Variants of a minibinder against a Burkholderiales immunity protein

An arginine projects from a helix at one end of the binding site on the target, a contact-dependent growth inhibition system immunity protein from Burkholderiales. The rest of the site mixes hydrophobic helical surface with polar loop residues. All structures and binding outcomes reported here were computed, and none was measured.

Target sequence: MLDFWGGSVMGVHRILRCLFSACLNQDFDLIFGTADDAIRAFFDHGSRDEVLAAIEEIRAIVNMNLQESEAQKLILEDLGSCYYYPADWPSAALWLNHVVGLLGG

Starting binder, 92 residues: SEEEKEAEELIKDLEEEIEAYARMLPIVIEALAKKAGIEISYKEAEEVVKRVLKRLKNNPKAYLKAVKAVAKGSGKSFSELIEFLEILAEAN

Predicted starting complex, target first:
């Protein structure tokens, strides 16, 4: 057991984790209406630096070419998204690229 | 020592995570207020969160609670967000 105390590296994907866990929280549909509207609210109010950082973090994840099960774990568990993208999107890469589009990328 | 260096980096990473998470909160607060029919601007929400975060840093018990919540890295329900805001408000 190399790492028992949580295993998570705090600095990896920081902006995206904060975005997903805060804005795509368990009640995002009540708060924002849709996942896209939650992302748009971040785009509308987030600093330019944070929006650019989120885009870079998304592109880094897409470029990892993760197996779909690995991508689901990363997005839905490690990054804390309560939006269940597999119901609407054939893959994490397609959904994440859609999010980049919403952020102006 | 290398162990002290690693601990200092972890603490700094946790503080940066809390601050990044807190910067998302005005977005959520404004949206919640709009749904409740309460007029609060994004800037007003931002000022509230900044004031609470500053007070949180001066309250070690509340700070530790917030660090633990952020370190879990899990999604937040509406009630968990309210609890997090309450922890922030109890900073003092």
């Amino acid at each position: 057991m190399l790492d028992f105390w949580g295993g998570s590296v705090m600095g990896v994907h920081r902006i995206l984790r904060c975005l997903f866990s805060a804005c795509l929280n368990q009640d995002f549909d009540l708060i924002f209406g849709t996942a896209d509207d939650a992302i748009r609210a971040f785009f509308d109010h987030g600093s330019r630096d944070e929006v650019l950082a989120a885009i870079e973090e998304i592109r880094a994840i897409v470029n990892m070419n993760l197996q779909e099960s690995e991508a689901q774990k990363l997005i839905l568990e490690d990054l804390g998204s309560c939006y269940y993208y597999p119901a609407d999107w054939p893959s994490a890469a397609l959904w994440l690229n859609h999010v980049v589009g919403l952020l102006g990328g | 020592s290398e162990e002290e260096k690693e601990a200092e980096e972890l603490i700094k990473d946790l503080e940066e995570e809390i601050e990044a998470y807190a910067r998302m909160l005005p977005i959520v607060i404004e949206a919640l207020a709009k749904k409740a029919g309460i007029e609060i601007s994004y800037k007003e929400a931002e000022e509230v969160v900044k004031r609470v975060l500053k007070r949180l840093k001066n309250n070690p018990k509340a700070y530790l609670k917030a660090v633990k919540a952020v370190a879990k890295g899990s999604g937040k329900s509406f009630s968990e967000l309210i609890e997090f805001l309450e922890i922030l408000a109890e900073a003092n």

The starting binder lay across the site mainly through its first helix and served as the initial best design. Each variant was built on the best design so far and compared with it. All replacements were in the binder.

1. The first variant combined L to Y at position 10, A to V at 20, R to Y at 23 and Y to Q at 42. L10 had no steady contact, A20 lay against target R14 and C18, R23 formed a salt bridge with target E50, and Y42 touched target H45. The predicted interface was far worse, with no reliable placement on the target. Losing the salt bridge may have contributed, but no replacement was tested alone.

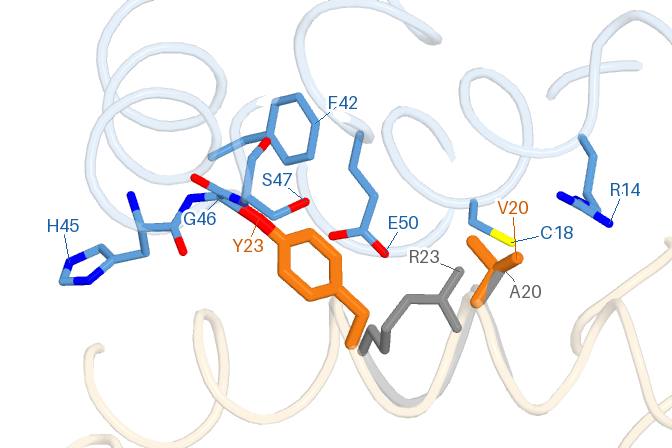
A to V at 20 and R to Y at 23, with old side chains gray, new ones orange and target residues, including R14, C18 and E50, blue. Only one of the repeated predictions is pictured each time, with dashes for its possible hydrogen bonds; the description keeps to bonds found in a majority of the models.

2. E to G at position 17 removed a side chain that touched target M10 and formed salt bridges with target R14 and R17. Predicted engagement with the target faded. G17 only grazed target W5, and binder D13 lost its backbone hydrogen bond to target R14. A carboxylate probably suited the paired arginines, whereas glycine offered no charge and tends to destabilize helices.

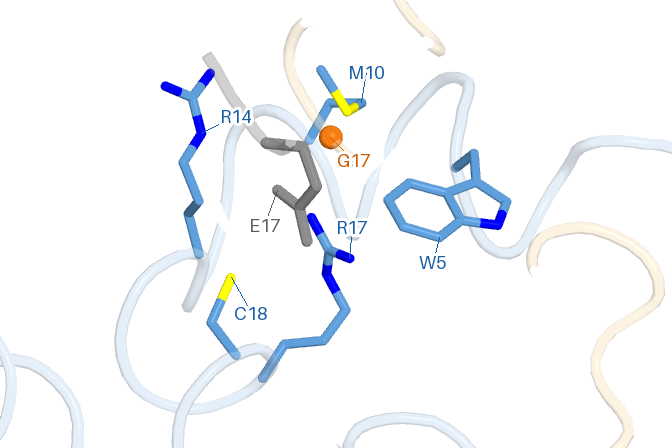
E to G at 17, with target M10, R14 and R17.

3. E to H at position 30 replaced a hydrogen-bond partner of target H45. The variant was predicted to be a stronger binder and became the best design so far. H30 scarcely touched target H45, but binder L14 and A71 now reached target W5, and binder I27 reached target C23. This added packing may have outweighed the lost bond, although how it arose was unclear.

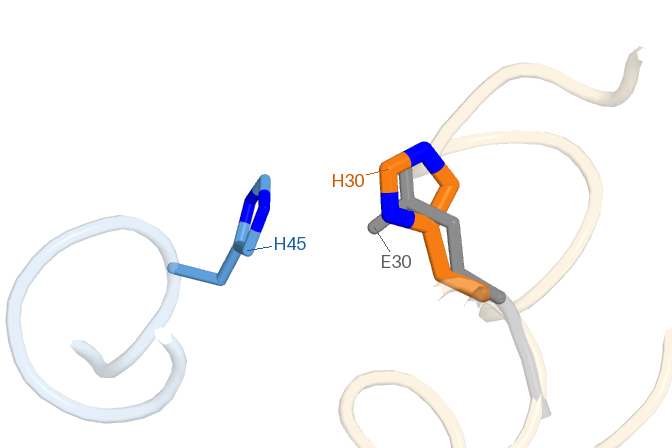
E to H at 30, with target H45.

4. S to G at position 77 altered a loop residue that rested on target Q26. The modelled interface was about as good as that of the best design so far, which was retained. G77 only brushed target N25, Q26 and D27, suggesting that the serine contact contributed little.

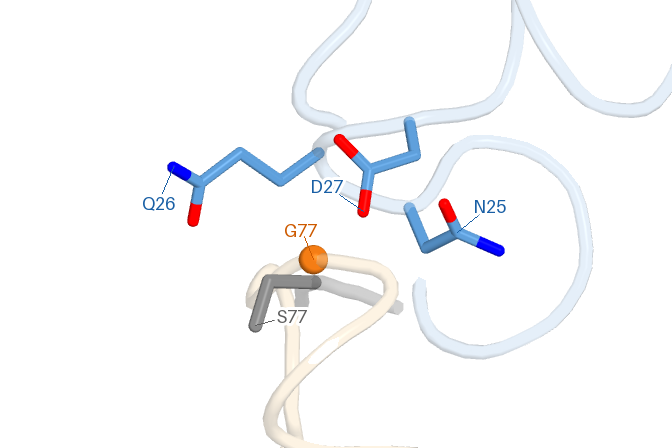
S to G at 77, with target N25, Q26 and D27.

5. F to I at position 78 changed a residue that touched target D27 and made a backbone hydrogen bond to it. Predicted engagement remained about steady, and the replacement was not kept. I78 preserved both interactions and also touched target I31. The aromatic ring was apparently unnecessary, consistent with a bond made through the backbone.

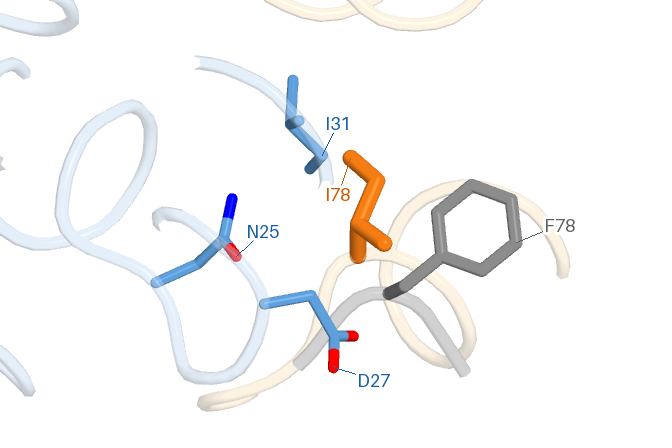
F to I at 78, with target D27 and I31.

6. E to A at position 16 removed a salt bridge with target R14. The variant was predicted to be a roughly equivalent binder and was not adopted. A16 hardly reached the arginine. With binder D13 and E17 also available to pair with it, a third carboxylate was probably redundant.

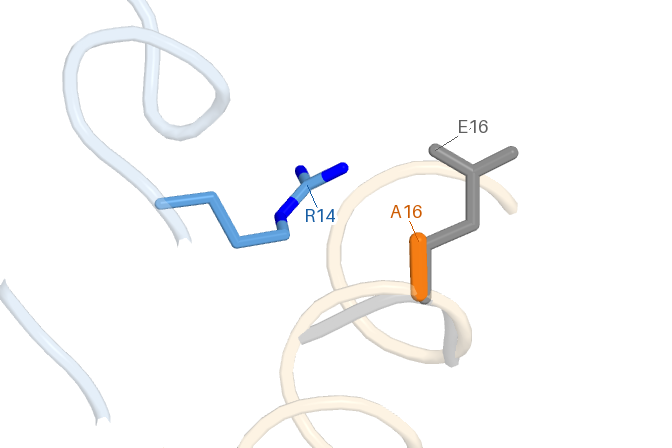
E to A at 16, with target R14.

7. This variant combined L to V at position 10, E to K at 17, M to Q at 24 and A to L at 71. L10 and A71 touched target W5, E17 paired with target R14 and R17, and M24 nestled among target C18, L19, A22 and F42. The computed interface was far worse, and no dependable binding arrangement emerged. A positive charge facing two arginines and a polar amide in a hydrophobic patch were both plausible causes.

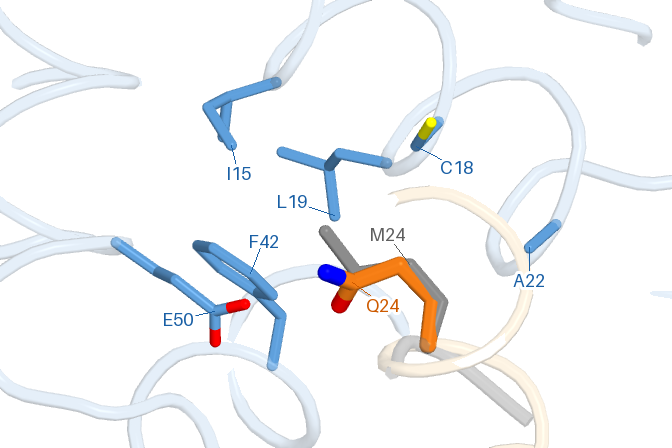
M to Q at 24, with target C18, L19, A22 and F42.

8. The replacements were A to Q at position 20, L to W at 32, R to K at 55 and G to Y at 75. A20 touched target R14, L32 touched target I31, R55 had no steady contact, and G75 grazed target S21, A22 and N25. Predicted engagement intensified, and all four were carried forward. Q20 lay along target R14, I15 and C18 and hydrogen-bonded to target E50. W32 kept the I31 contact, while K55 and Y75 made little or none. Glutamine's reach and polar tip offered the likeliest explanation, though its effect was not isolated.

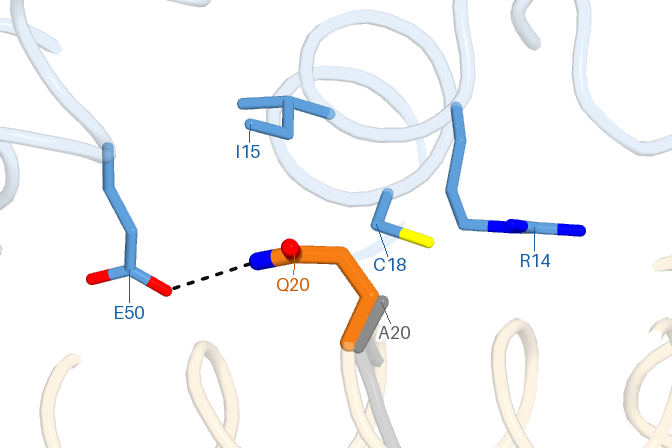
A to Q at 20, with target R14, I15, C18 and E50.

9. E to N at position 17 accompanied three reversions: Q to A at 20, W to L at 32 and Y to G at 75. E17 and Q20 held the contacts just described, W32 touched target I31, and Y75 grazed target N25 and Q26. The variant was predicted to be a weaker binder. N17 kept only target M10, A20 kept only target C18, and L32 still touched target I31. The loss of both salt bridges and the hydrogen bond to target E50 probably mattered most.

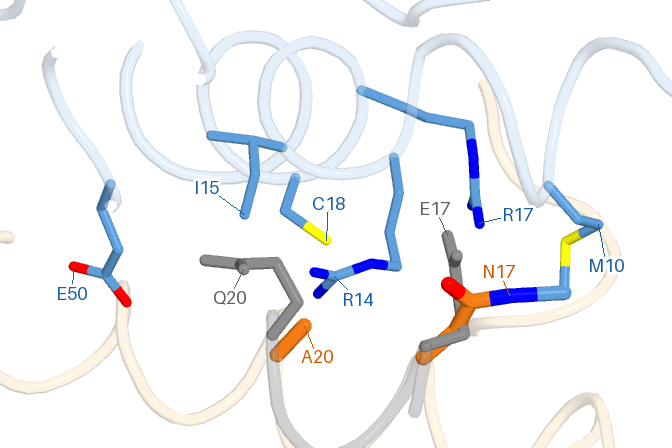
E to N at 17 and Q to A at 20, with target R14, R17, C18 and E50.

10. This variant combined Y to N at position 21, I to V at 27, H to E at 30 and S to D at 77. Y21 lay on target C18 and A22, and I27 on target C23, F32, A41 and F42. H30 grazed target H45, and S77 grazed target Q26 and D27. The predicted interface was far worse, and the binder could not be placed reliably. Reduced hydrophobic bulk at 21 and 27, or a new negative charge near target D27, may have been responsible.

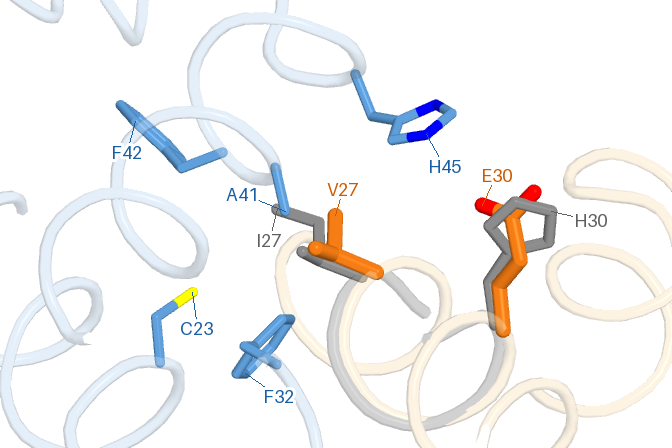
I to V at 27 and H to E at 30, with target F32, F42 and H45.

11. The replacements were L to Q at position 10, M to Y at 24, K to F at 35 and Y to E at 42. L10 had no steady contact, M24 occupied the patch around target L19 and F42, K35 touched target I31, and Y42 touched target H45. Modelled engagement faded sharply, leaving no credible arrangement of the complex. A rigid tyrosine may have fitted poorly where flexible methionine had sat, but the other changes could also have been responsible.

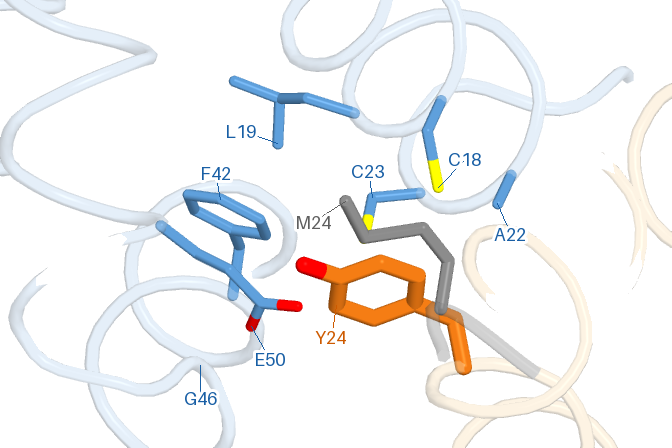
M to Y at 24, with target C18, L19, A22 and F42.

12. Q to L at position 20 replaced the residue that spanned target R14, I15 and C18 and hydrogen-bonded to target E50. The variant was predicted to be a weaker binder. L20 retained only target R14 and C18, and binder D13 lost its backbone hydrogen bond to target R14. Because leucine is similar in size, this single replacement suggested that the amide itself was useful.

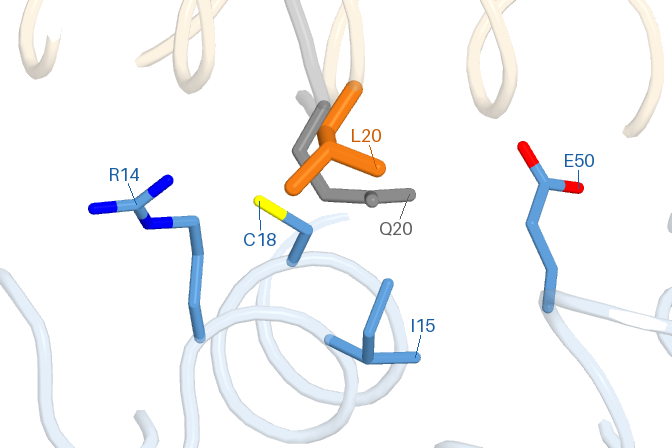
Q to L at 20, with target R14, I15, C18 and E50.

13. This variant combined I to A at position 18, V to P at 28 and Y to R at 63. Only V28 had steady contacts, with target A22, C23 and I31. The predicted interface was better, and all three replacements entered the best design so far. The binder shifted, bringing P28 against target F32, while A18 and R63 stayed out of contact. Binder A71 gained packing with target A22 and a backbone hydrogen bond to target N25, although binder K35 and F78 lost their packing with target I31. Proline may have bent the helix into a better fit, but its role was not isolated.

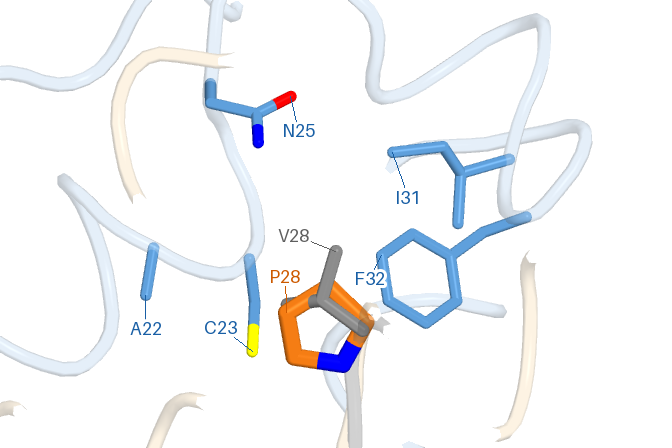
V to P at 28, with target A22, C23, I31 and F32.

14. The replacements were L to F at position 14, I to V at 27, A to G at 71 and K to P at 72. L14 touched target W5 and M10, I27 sat among target C23, F32, A41 and F42, and A71 and K72 made backbone hydrogen bonds to target N25 and Q26, respectively. Predicted engagement faded. F14 exchanged target W5 for F4, V27 kept all four partners, G71 lost steady contact, and P72 touched target S21 instead. Losing both backbone bonds probably outweighed the contacts gained elsewhere.

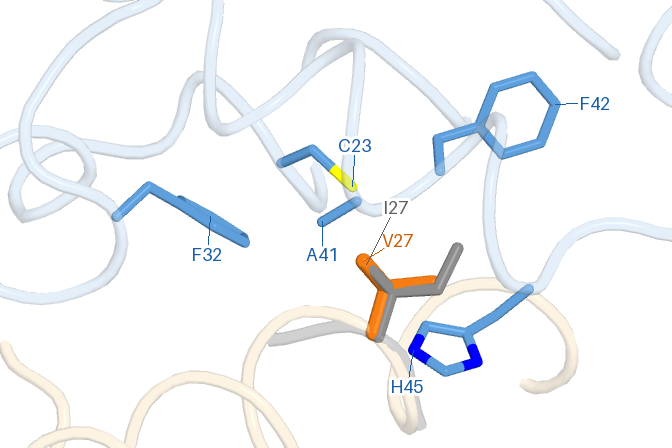
I to V at 27, with target C23, F32, A41 and F42.

15. This variant combined E to D at position 16, K to Q at 72 and G to P at 73. E16 paired with target R14, K72 bonded through its backbone to target Q26, and G73 grazed target N25 to D27. The variant was predicted to be a weaker binder. D16 kept the salt bridge, but Q72 and P73 barely met the target, and binder A71 lost its bond to target N25. Proline's restricted backbone may have pulled this segment out of alignment.

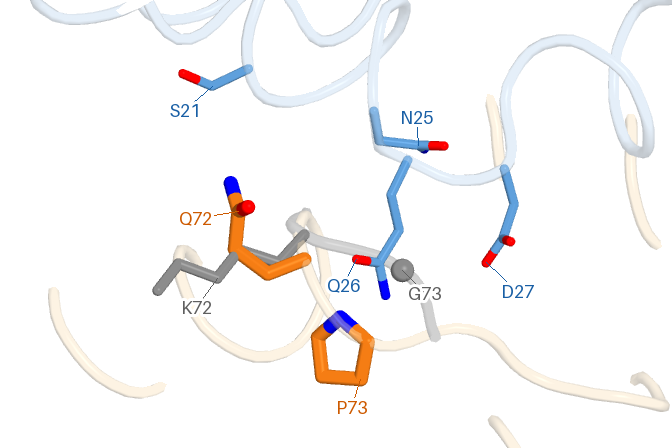
G to P at 73 and K to Q at 72, with target N25, Q26 and D27.

16. The replacements were Y to E at position 21, A to Y at 31, K to S at 35 and K to V at 72. Y21 lay on target C18 and S21, A31 touched target F32, K35 grazed target L30 and I31, and K72 bonded to target Q26. The computed interface was far worse. Y31 reached target F32, A41 and H45, but E21 kept only target C18, S35 hardly made contact, and V72 and binder A71 lost their hold. The bulky tyrosine may have displaced the binder, and glutamate probably suited the uncharged surface poorly.

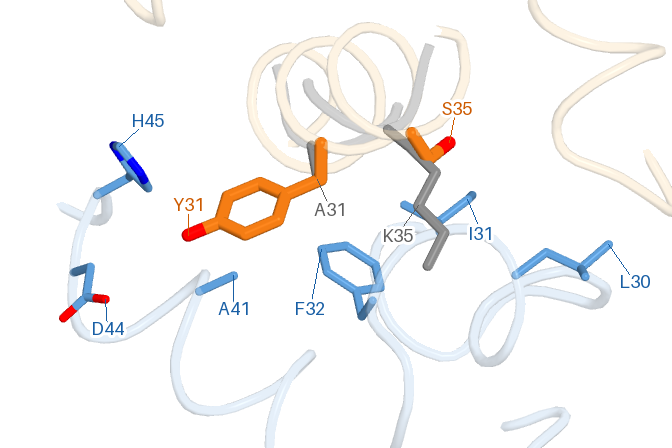
A to Y at 31 and K to S at 35, with target L30, F32, A41 and H45.

The best design overall was variant 13, which also carried the replacements of variants 3 and 8. Its complex was modelled with confidence, and its predicted binding was far better than that of the starting binder.

Final sequence: SEEEKEAEELIKDLEEEAEQYARMLPIPIHAWAKKAGIEISYKEAEEVVKRVLKKLKNNPKARLKAVKAVAKGSYKSFSELIEFLEILAEAN

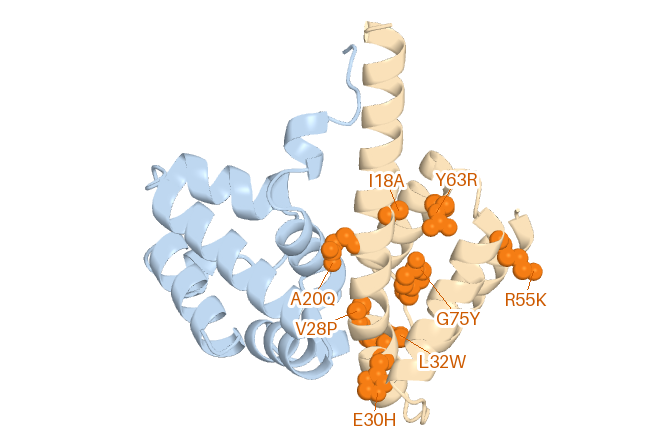
The final complex, with the target pale blue, the binder pale orange and side chains that differ from the start shown as orange spheres.

The predictions favored a binder with an acidic residue at position 17, facing target R14 and R17, and glutamine at 20, reaching target E50. The charge at 16 was dispensable, as were the serine at 77 and the aromatic ring at 78, and histidine was preferred to glutamate at 30.

The remaining preferences rested on combined replacements and were less certain. They included R23 paired with target E50, and Y21, M24 and I27 covering the hydrophobic surface from target C18 to F42. Compact residues at 28 and 31 lay against target F32, and the backbone from 71 to 75 bonded to target N25, Q26 and D27. The models argued against removing or reversing the charge at 17 and against leucine at 20. More tentatively, they disfavored polar or aromatic residues at 24, small polar or acidic residues at 21, and changes at 71 to 73 that disturbed the backbone hydrogen bonds.